Mutating a minibinder against an SCP2 domain

The starting design is a 73-residue, three-helix minibinder. Its first helix lies along a largely hydrophobic surface of the target, an SCP2 domain-containing protein from Neoptera, and the other two add further contacts.

Target: MDLKKASDSELLSEQVFDGMKERVDANLEKVKAINGVFVYNITKGGKVQGTWTLDLKKCSVYKGEPEKGVKVDATVTIDDQDMVDLALGKLNPQAAFMKGKLKVKGNIMLIQKLKILMSLDSKL

Starting design: SEEILLIYSILYIIYALLKLAGSPYVAIRIKAKQTGKEFSKEEKEKIKKEFEKNMKEWDKEEEEMKKYLKKLL

The predicted pose of the binder on its target:
């Protein structure tokens, strides 16, 4: 019962980030141009239980915080179930943001770079 | 009006950062993990169609954001 008894590995969002890693690996040249570092804090009951880093300078997705001194361009904080619901398309990001379920910190100048992400298709 | 522009810019960033999070394949994997089921071909197609339907609502919101942010994008 290692997976379910250990509270340190109970996050549903792990499947989301595994998929994100696959998407980055499949689109390396496109996403490398973004040249940014993004952090996702996943909470349960309001407490951060896991952190993932999307490092598009190195084109890697990993569990953990970036190295000290690395500039983080945006940080997303969201509950584990809400992250899964977003990944399924069941939770609307605008509604999540307006209700305070999703918190974002970042530089708005990123929108030009992030056009690349908005252009990615959902092909498997 | 600068405040509204800021809000829409934040939403655009949110939508972009979440774009990598979802796909029909990821949706199938998540539902399989949540239910403990292996899905048939028909069930996978149903999950894919549900995901695509949900994403159409995001597409509508994305277009509204782009219209408002036209001068920045």
């Amino acid at each position: 019962m290692d997976l379910k008894k250990a509270s340190d590995s109970e996050l549903l969002s792990e499947q989301v980030f595994d998929g994100m890693k696959e998407r980055v690996d499949a689109n390396l040249e496109k996403v490398k141009a973004i040249n940014g570092v993004f952090v996702y804090n996943i909470t349960k009951g309001g407490k951060v239980q896991g952190t993932w880093t999307l490092d598009l300078k190195k084109c890697s997705v990993y569990k953990g915080e970036p190295e000290k001194g690395v500039k983080v361009d945006a940080t997303v904080t969201i509950d584990d179930q809400d992250m899964v619901d977003l990944a399924l398309g069941k939770l609307n990001p605008q509604a999540a943001f307006m209700k305070g379920k999703l918190k974002v910190k970042g530089n708005i100048m990123l929108i030009q770079k992030l056009k690349i992400l908005m252009s990615l298709d959902s092909k498997l | 009006s600068e405040e509204i522009l800021l809000i829409y810019s934040i939403l655009y960033i949110i939508y972009a950062l979440l774009k990598l999070a979802g796909s029909p394949y990821v949706a199938i994997r998540i539902k399989a993990k949540q239910t403990g089921k292996e899905f048939s071909k028909e069930e996978k197609e149903k999950i894919k169609k549900e995901f695509e339907k949900n994403m159409k609502e995001w597409d509508k919101e994305e277009e509204e954001m782009k219209k408002y942010l036209k001068k920045l994008l």

All structures and outcomes here are computed from models of the interface, not measured. Each variant mutates the parent, the best binder so far. Residues are the binder's unless assigned to the target.

1. Q: What do Tyr25 to Asp and Leu72 to Met do? A: They are predicted to be neutral, and the parent stays. Tyr25 only grazes target Glu22, while Leu72's backbone hydrogen-bonds to target Gln112. Neither replacement holds a contact, but the binder shifts, and new packing by Leu5 and Leu6 may compensate.

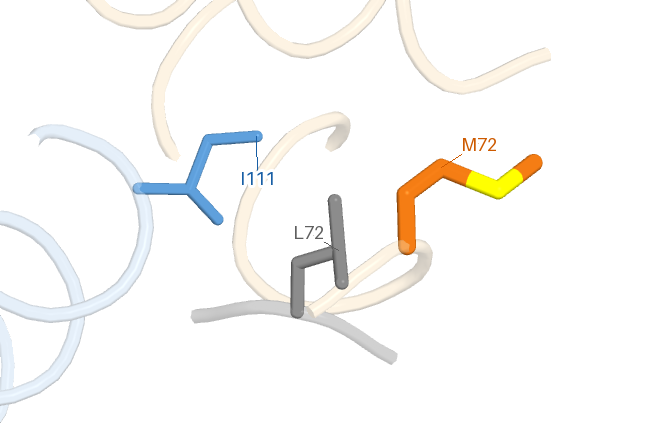
Leu72 to Met near target Ile111, with the old side chain gray, the new one orange and target residues blue. Here and below, any dashes link polar atoms that lie close in one sampled model; only those that persist from model to model count as bonds in the text.

2. Q: How do Leu18 to Tyr and Lys19 to Leu fare? A: The modelled interaction gets weaker. Leu18 touches target Met83, Leu86 and Pro93, whereas tyrosine keeps only Leu86, and position 19 loses target Met118. The binder moves, perhaps because the larger ring fits poorly.

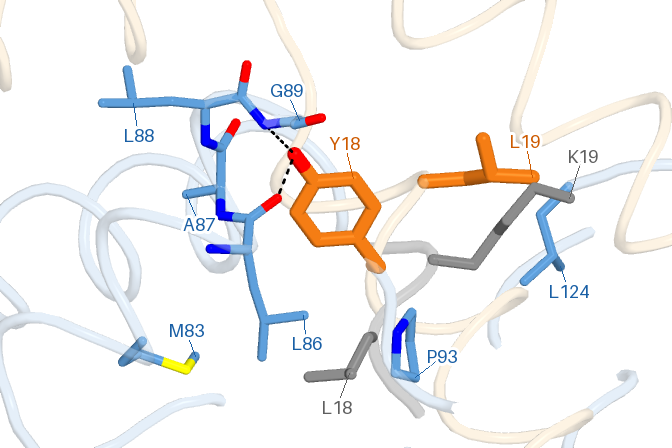
Leu18 to Tyr and Lys19 to Leu, with target Met83, Leu86, Pro93 and Leu124.

3. Q: What follows from Ala16 to Ile and Pro24 to Tyr? A: Predicted binding hardly changes, so neither is kept. Position 16 gives up target Leu114 and Met118, and position 24 leaves target Leu124. In the shifted pose, Leu5 and Leu6 reach target Ile111, possibly offsetting those losses.

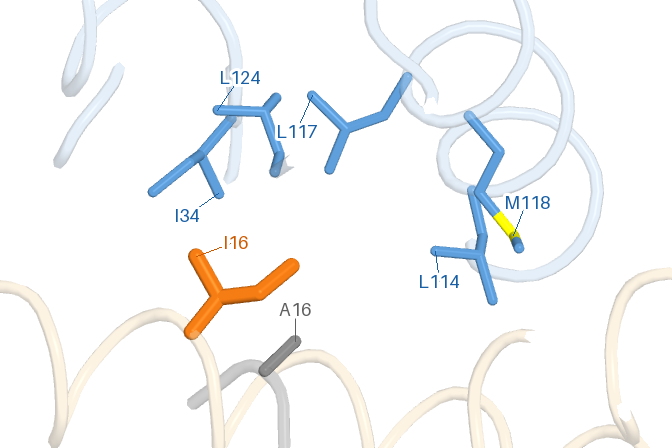
Ala16 to Ile, with target Ile34, Leu114, Leu117 and Met118.

4. Q: What about Tyr12 to Ile with Arg29 to Gln? A: The pair is predicted to diminish binding. Position 12 trades target Ile111 and Met118 for Leu114 as the binder shifts, and uncharged glutamine loses the salt bridge to target Glu22. Either loss could be responsible.

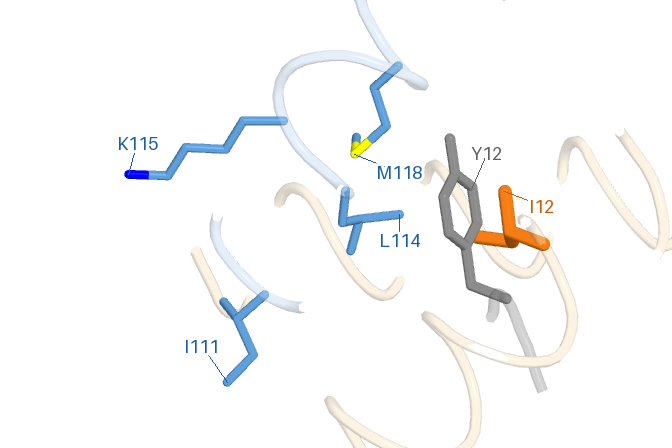
Tyr12 to Ile, with target Ile111, Leu114 and Met118.

5. Q: How do Ser9 to Asn and Ala21 to Leu compare with the parent? A: They are predicted to be deleterious. Asn9 hydrogen-bonds to the backbone of target Leu110, and Leu21 replaces alanine's faint contacts with packing against target Met20, Arg23 and Val24. However, the binder is displaced, and contacts lost at positions 10 to 12 may outweigh these gains.

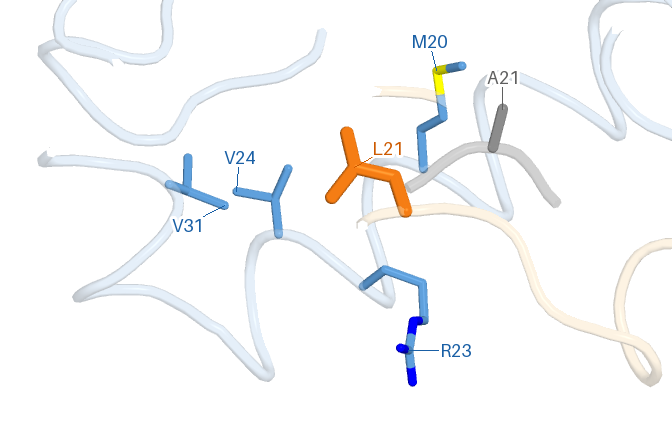
Ala21 to Leu near target Met20, Arg23 and Val24, with the old binder overlaid on the new pose.

6. Q: What happens with Ser9 to His and Ile10 to Tyr? A: The modelled interaction stays about level, and the parent stands. His9 keeps target Ile108 and adds Ile111; Tyr10 keeps target Phe97 and adds Val104. Both rings seem to be tolerated without offering an advantage.

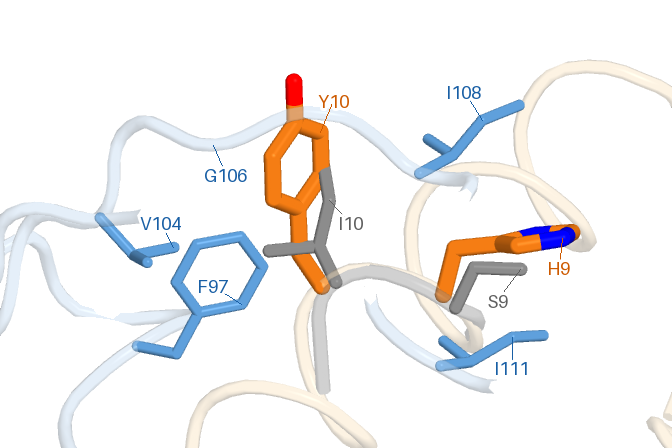
Ser9 to His and Ile10 to Tyr, with target Phe97, Val104, Ile108 and Ile111.

7. Q: What do Ile13 to Arg and Leu17 to Gln do? A: They are predicted to boost binding, and this variant becomes the parent. The binder shifts, and position 13 exchanges packing against target Ile111 and Leu114 for hydrogen bonds to the target backbone at Ile34, Leu110 and Gln112. Leu17 bonds to target Tyr40 through its backbone; Gln17 uses its side chain and also reaches target Leu54 and Leu56. Long side chains with polar tips may suit this region by packing while satisfying its polar groups.

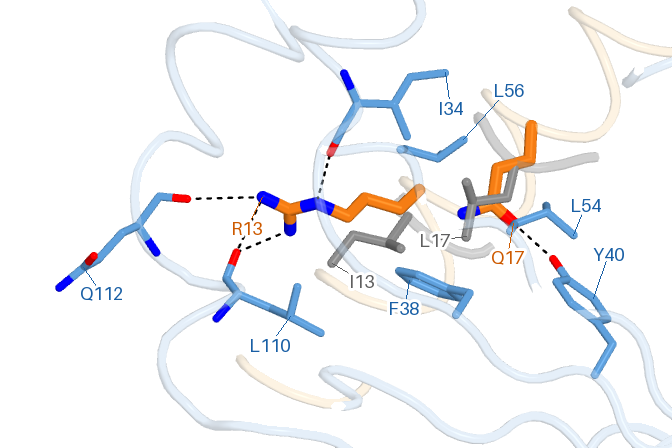
Ile13 to Arg and Leu17 to Gln near target Ile34, Tyr40, Leu110 and Gln112, with the old binder overlaid on the new pose.

8. Q: How do Gly22 to Gln and Met55 to Ile fare? A: The modelled interaction gets much stronger, and both mutations are carried forward. Where glycine has no lasting contact, Gln22 hydrogen-bonds to the backbone of target Leu86 and rests against target Ala87. Position 55 only skims the target either way, so anchoring the loop is the likelier explanation, though it is not tested alone.

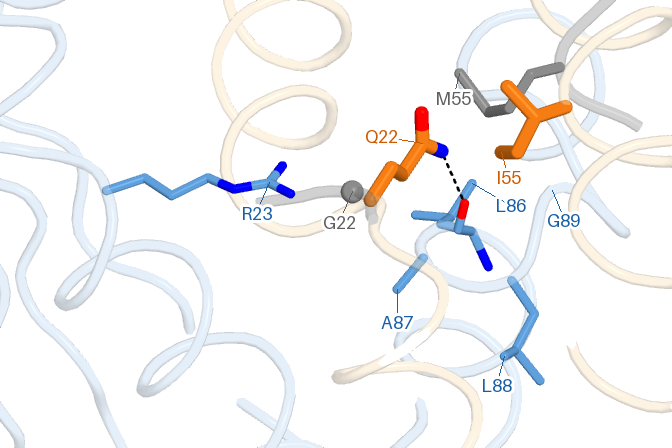
Gly22 to Gln and Met55 to Ile, with target Leu86, Ala87, Leu88 and Gly89.

9. Q: What comes of Glu2 to Asp and Ile7 to Thr? A: The pair is predicted to be neutral and is not kept. The shorter Asp2 loosens its contact with target Ile108, while Thr7 still meets target Phe97. Ile10 and Ile14 gain packing against target Phe38, perhaps balancing hydrogen bonds lost by Ser9 and Arg13.

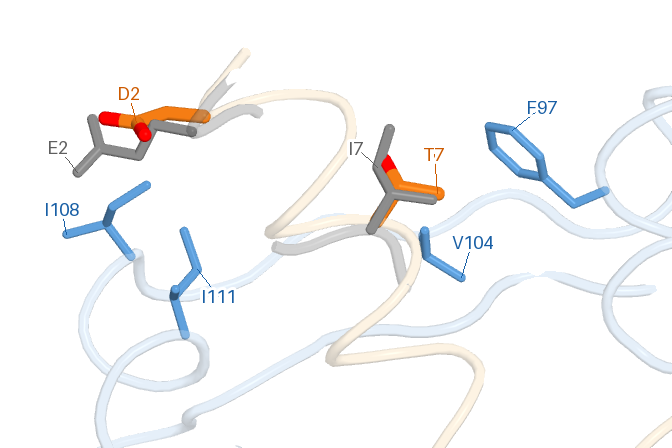
Glu2 to Asp and Ile7 to Thr, with target Phe97, Ile108 and Ile111.

10. Q: What about Lys19 to Tyr with Gln22 to Ile? A: Predicted binding falls sharply. Position 19, previously just brushing target Asp121, bonds through its backbone to target Arg23. Ile22 touches target Pro93, but its side chain cannot hydrogen-bond to target Leu86. Losing that anchor may explain why the binder shifts and sheds contacts at positions 2, 5 and 6.

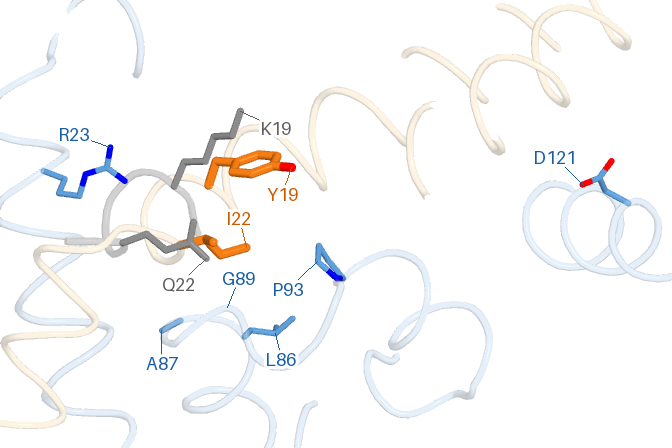
Lys19 to Tyr and Gln22 to Ile, with target Arg23, Leu86, Pro93 and Asp121.

11. Q: What is the effect of Tyr15 to Asn and Gln17 to Tyr? A: The modelled interaction gets much weaker. Asn15 keeps target Pro93 but loses the hydrogen bond and packing with target Asn92. Tyr17 still bonds to target Tyr40 and adds target Met20, which Leu20 loses. The ring may crowd its neighbours, although either mutation could be at fault.

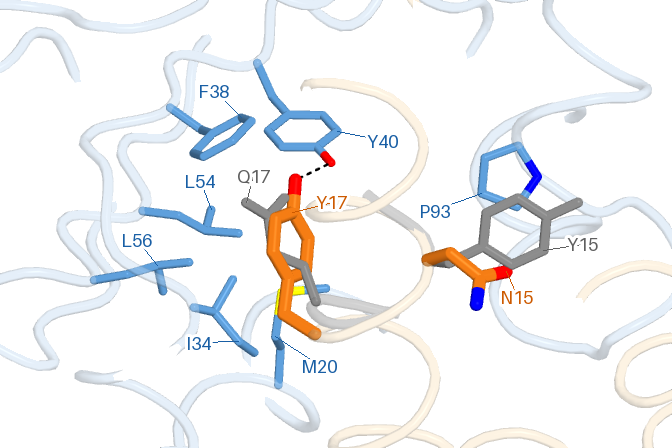
Tyr15 to Asn and Gln17 to Tyr, with target Met20, Tyr40 and Pro93.

12. Q: How do Lys31 to Phe and Leu69 to Lys turn out? A: They are predicted to be strongly deleterious. Phe31 removes a positive charge near target Lys90 and meets target Leu88, which looks favorable. Lys69, however, abandons target Leu114 and Met118, and the start of the first helix loses contacts too. Putting a charge at that hydrophobic patch is the more plausible cause.

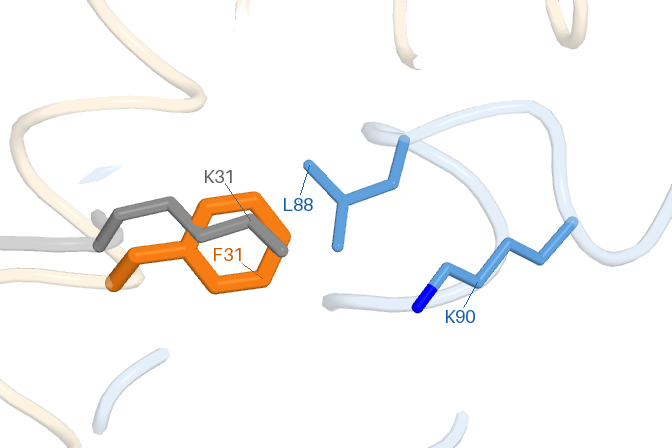
Lys31 to Phe, with target Leu88 and Lys90.

13. Q: What happens with Leu11 to Met and Ile55 back to Met? A: Predicted binding is essentially unchanged, and the parent stays. Met11 retains target Pro93 and Phe97 and adds Gln94, while position 55 remains marginal. This supports the inference that Gln22 matters more than Ile55 in variant 8.

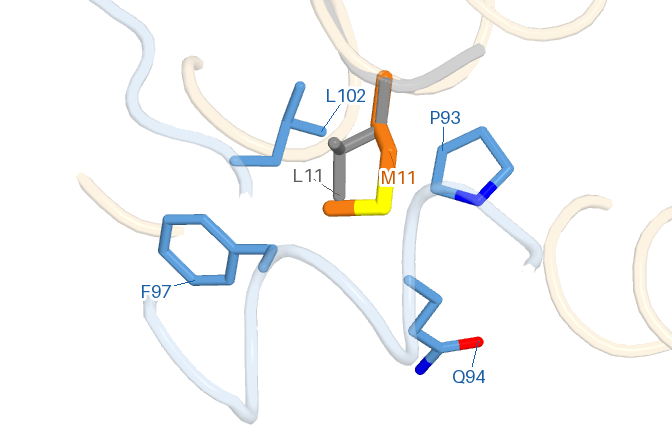
Leu11 to Met, with target Pro93, Gln94 and Phe97.

14. Q: What do Glu2 to Pro and Leu18 to Val do? A: The modelled interaction holds steady, and neither is adopted. Pro2 only brushes target Ile108, and Val18 keeps target Leu86 but loses Pro93. Ile14 picks up target Leu102, which may make up the difference.

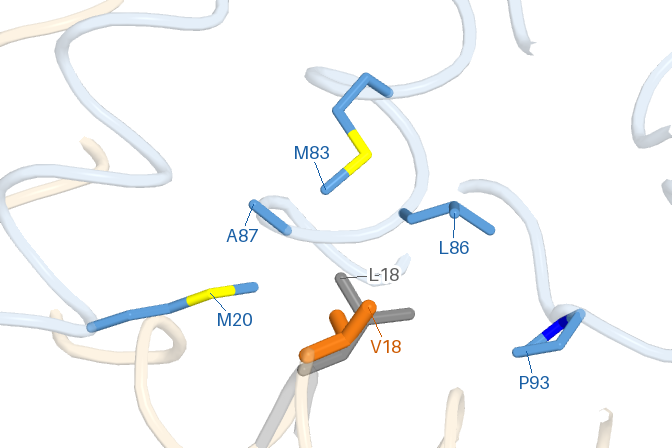
Leu18 to Val, with target Met83, Leu86 and Pro93.

15. Q: What follows from Gln17 to Phe and Asn54 to Val? A: They are predicted to diminish binding greatly. Position 54 touches target Gly89 either way. Phe17 gains target Met20 and Val24 but cannot hydrogen-bond to target Tyr40, and neighbouring binder residues lose contacts. Since the Tyr17 variant keeps that bond and also fares badly, ring bulk may be the shared problem.

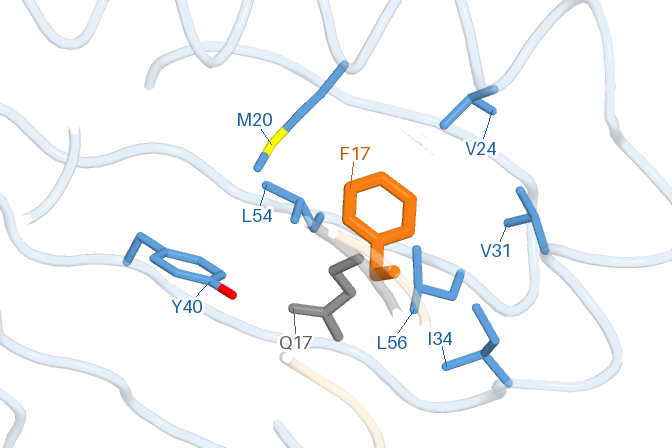
Gln17 to Phe, with target Met20, Val24, Ile34 and Tyr40.

16. Q: How do Arg13 to Trp and Ala21 to Trp fare? A: The modelled interaction gets weaker. Trp13 lies against target residues including Phe38, Val76 and Val104, and Trp21 extends beyond target Val16 to others such as Met20 and Met83. Yet arginine's bonds to the target backbone vanish and the binder shifts, suggesting that extra packing does not replace them.

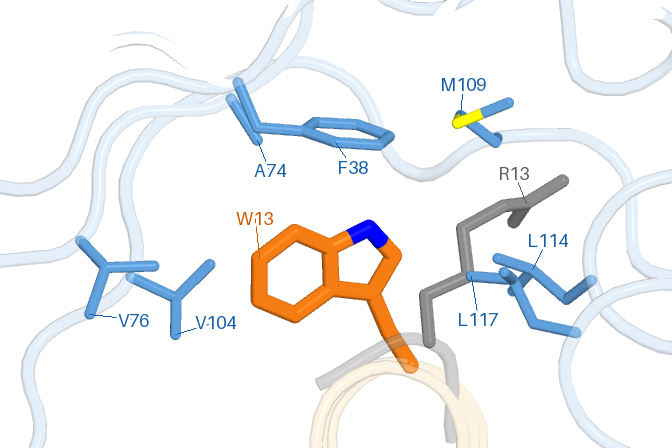
Arg13 to Trp, with target Phe38, Val76, Val104 and Leu114.

The best design is variant 8, carrying Ile13 to Arg, Leu17 to Gln, Gly22 to Gln and Met55 to Ile. Its predicted binding is far stronger than the starting design's, and its interface is modelled with confidence.

Final design: SEEILLIYSILYRIYAQLKLAQSPYVAIRIKAKQTGKEFSKEEKEKIKKEFEKNIKEWDKEEEEMKKYLKKLL

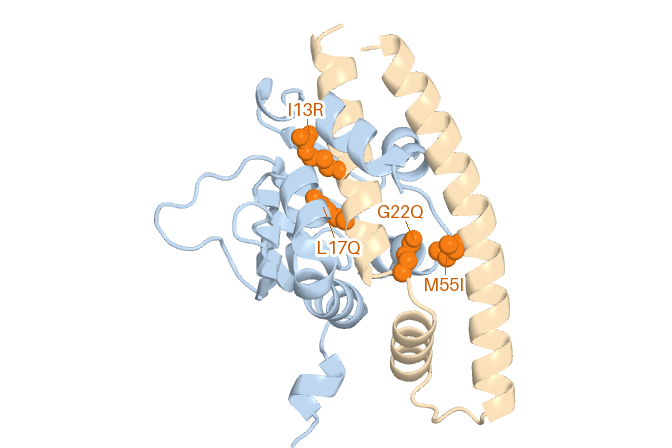
The final complex, with the target pale blue, the binder pale orange and the mutated side chains as orange spheres.

The predictions favor a hydrophobic first helix with well-placed polar anchors. Leu5, Leu6, Ile7, Ile10, Leu11, Ile14 and Leu18 supply packing, while Tyr12 and Tyr15 both pack and hydrogen-bond. Position 13 appears to want a long hydrogen-bond donor for the target backbone, position 17 a slim amide for target Tyr40, and position 22 an amide for the backbone of target Leu86. Elsewhere, the models favor keeping Arg29 opposite target Glu22 and a hydrophobic residue at 69.

Positions 2, 7, 11 and 55 seem tolerant of the changes tried. Because the mutations come in pairs, the warnings are inferences: avoid aromatic rings at 13, 17 and 18, bulk at 21, a nonpolar side chain at 22, smaller replacements for Tyr12 and Tyr15, and a charge at 69.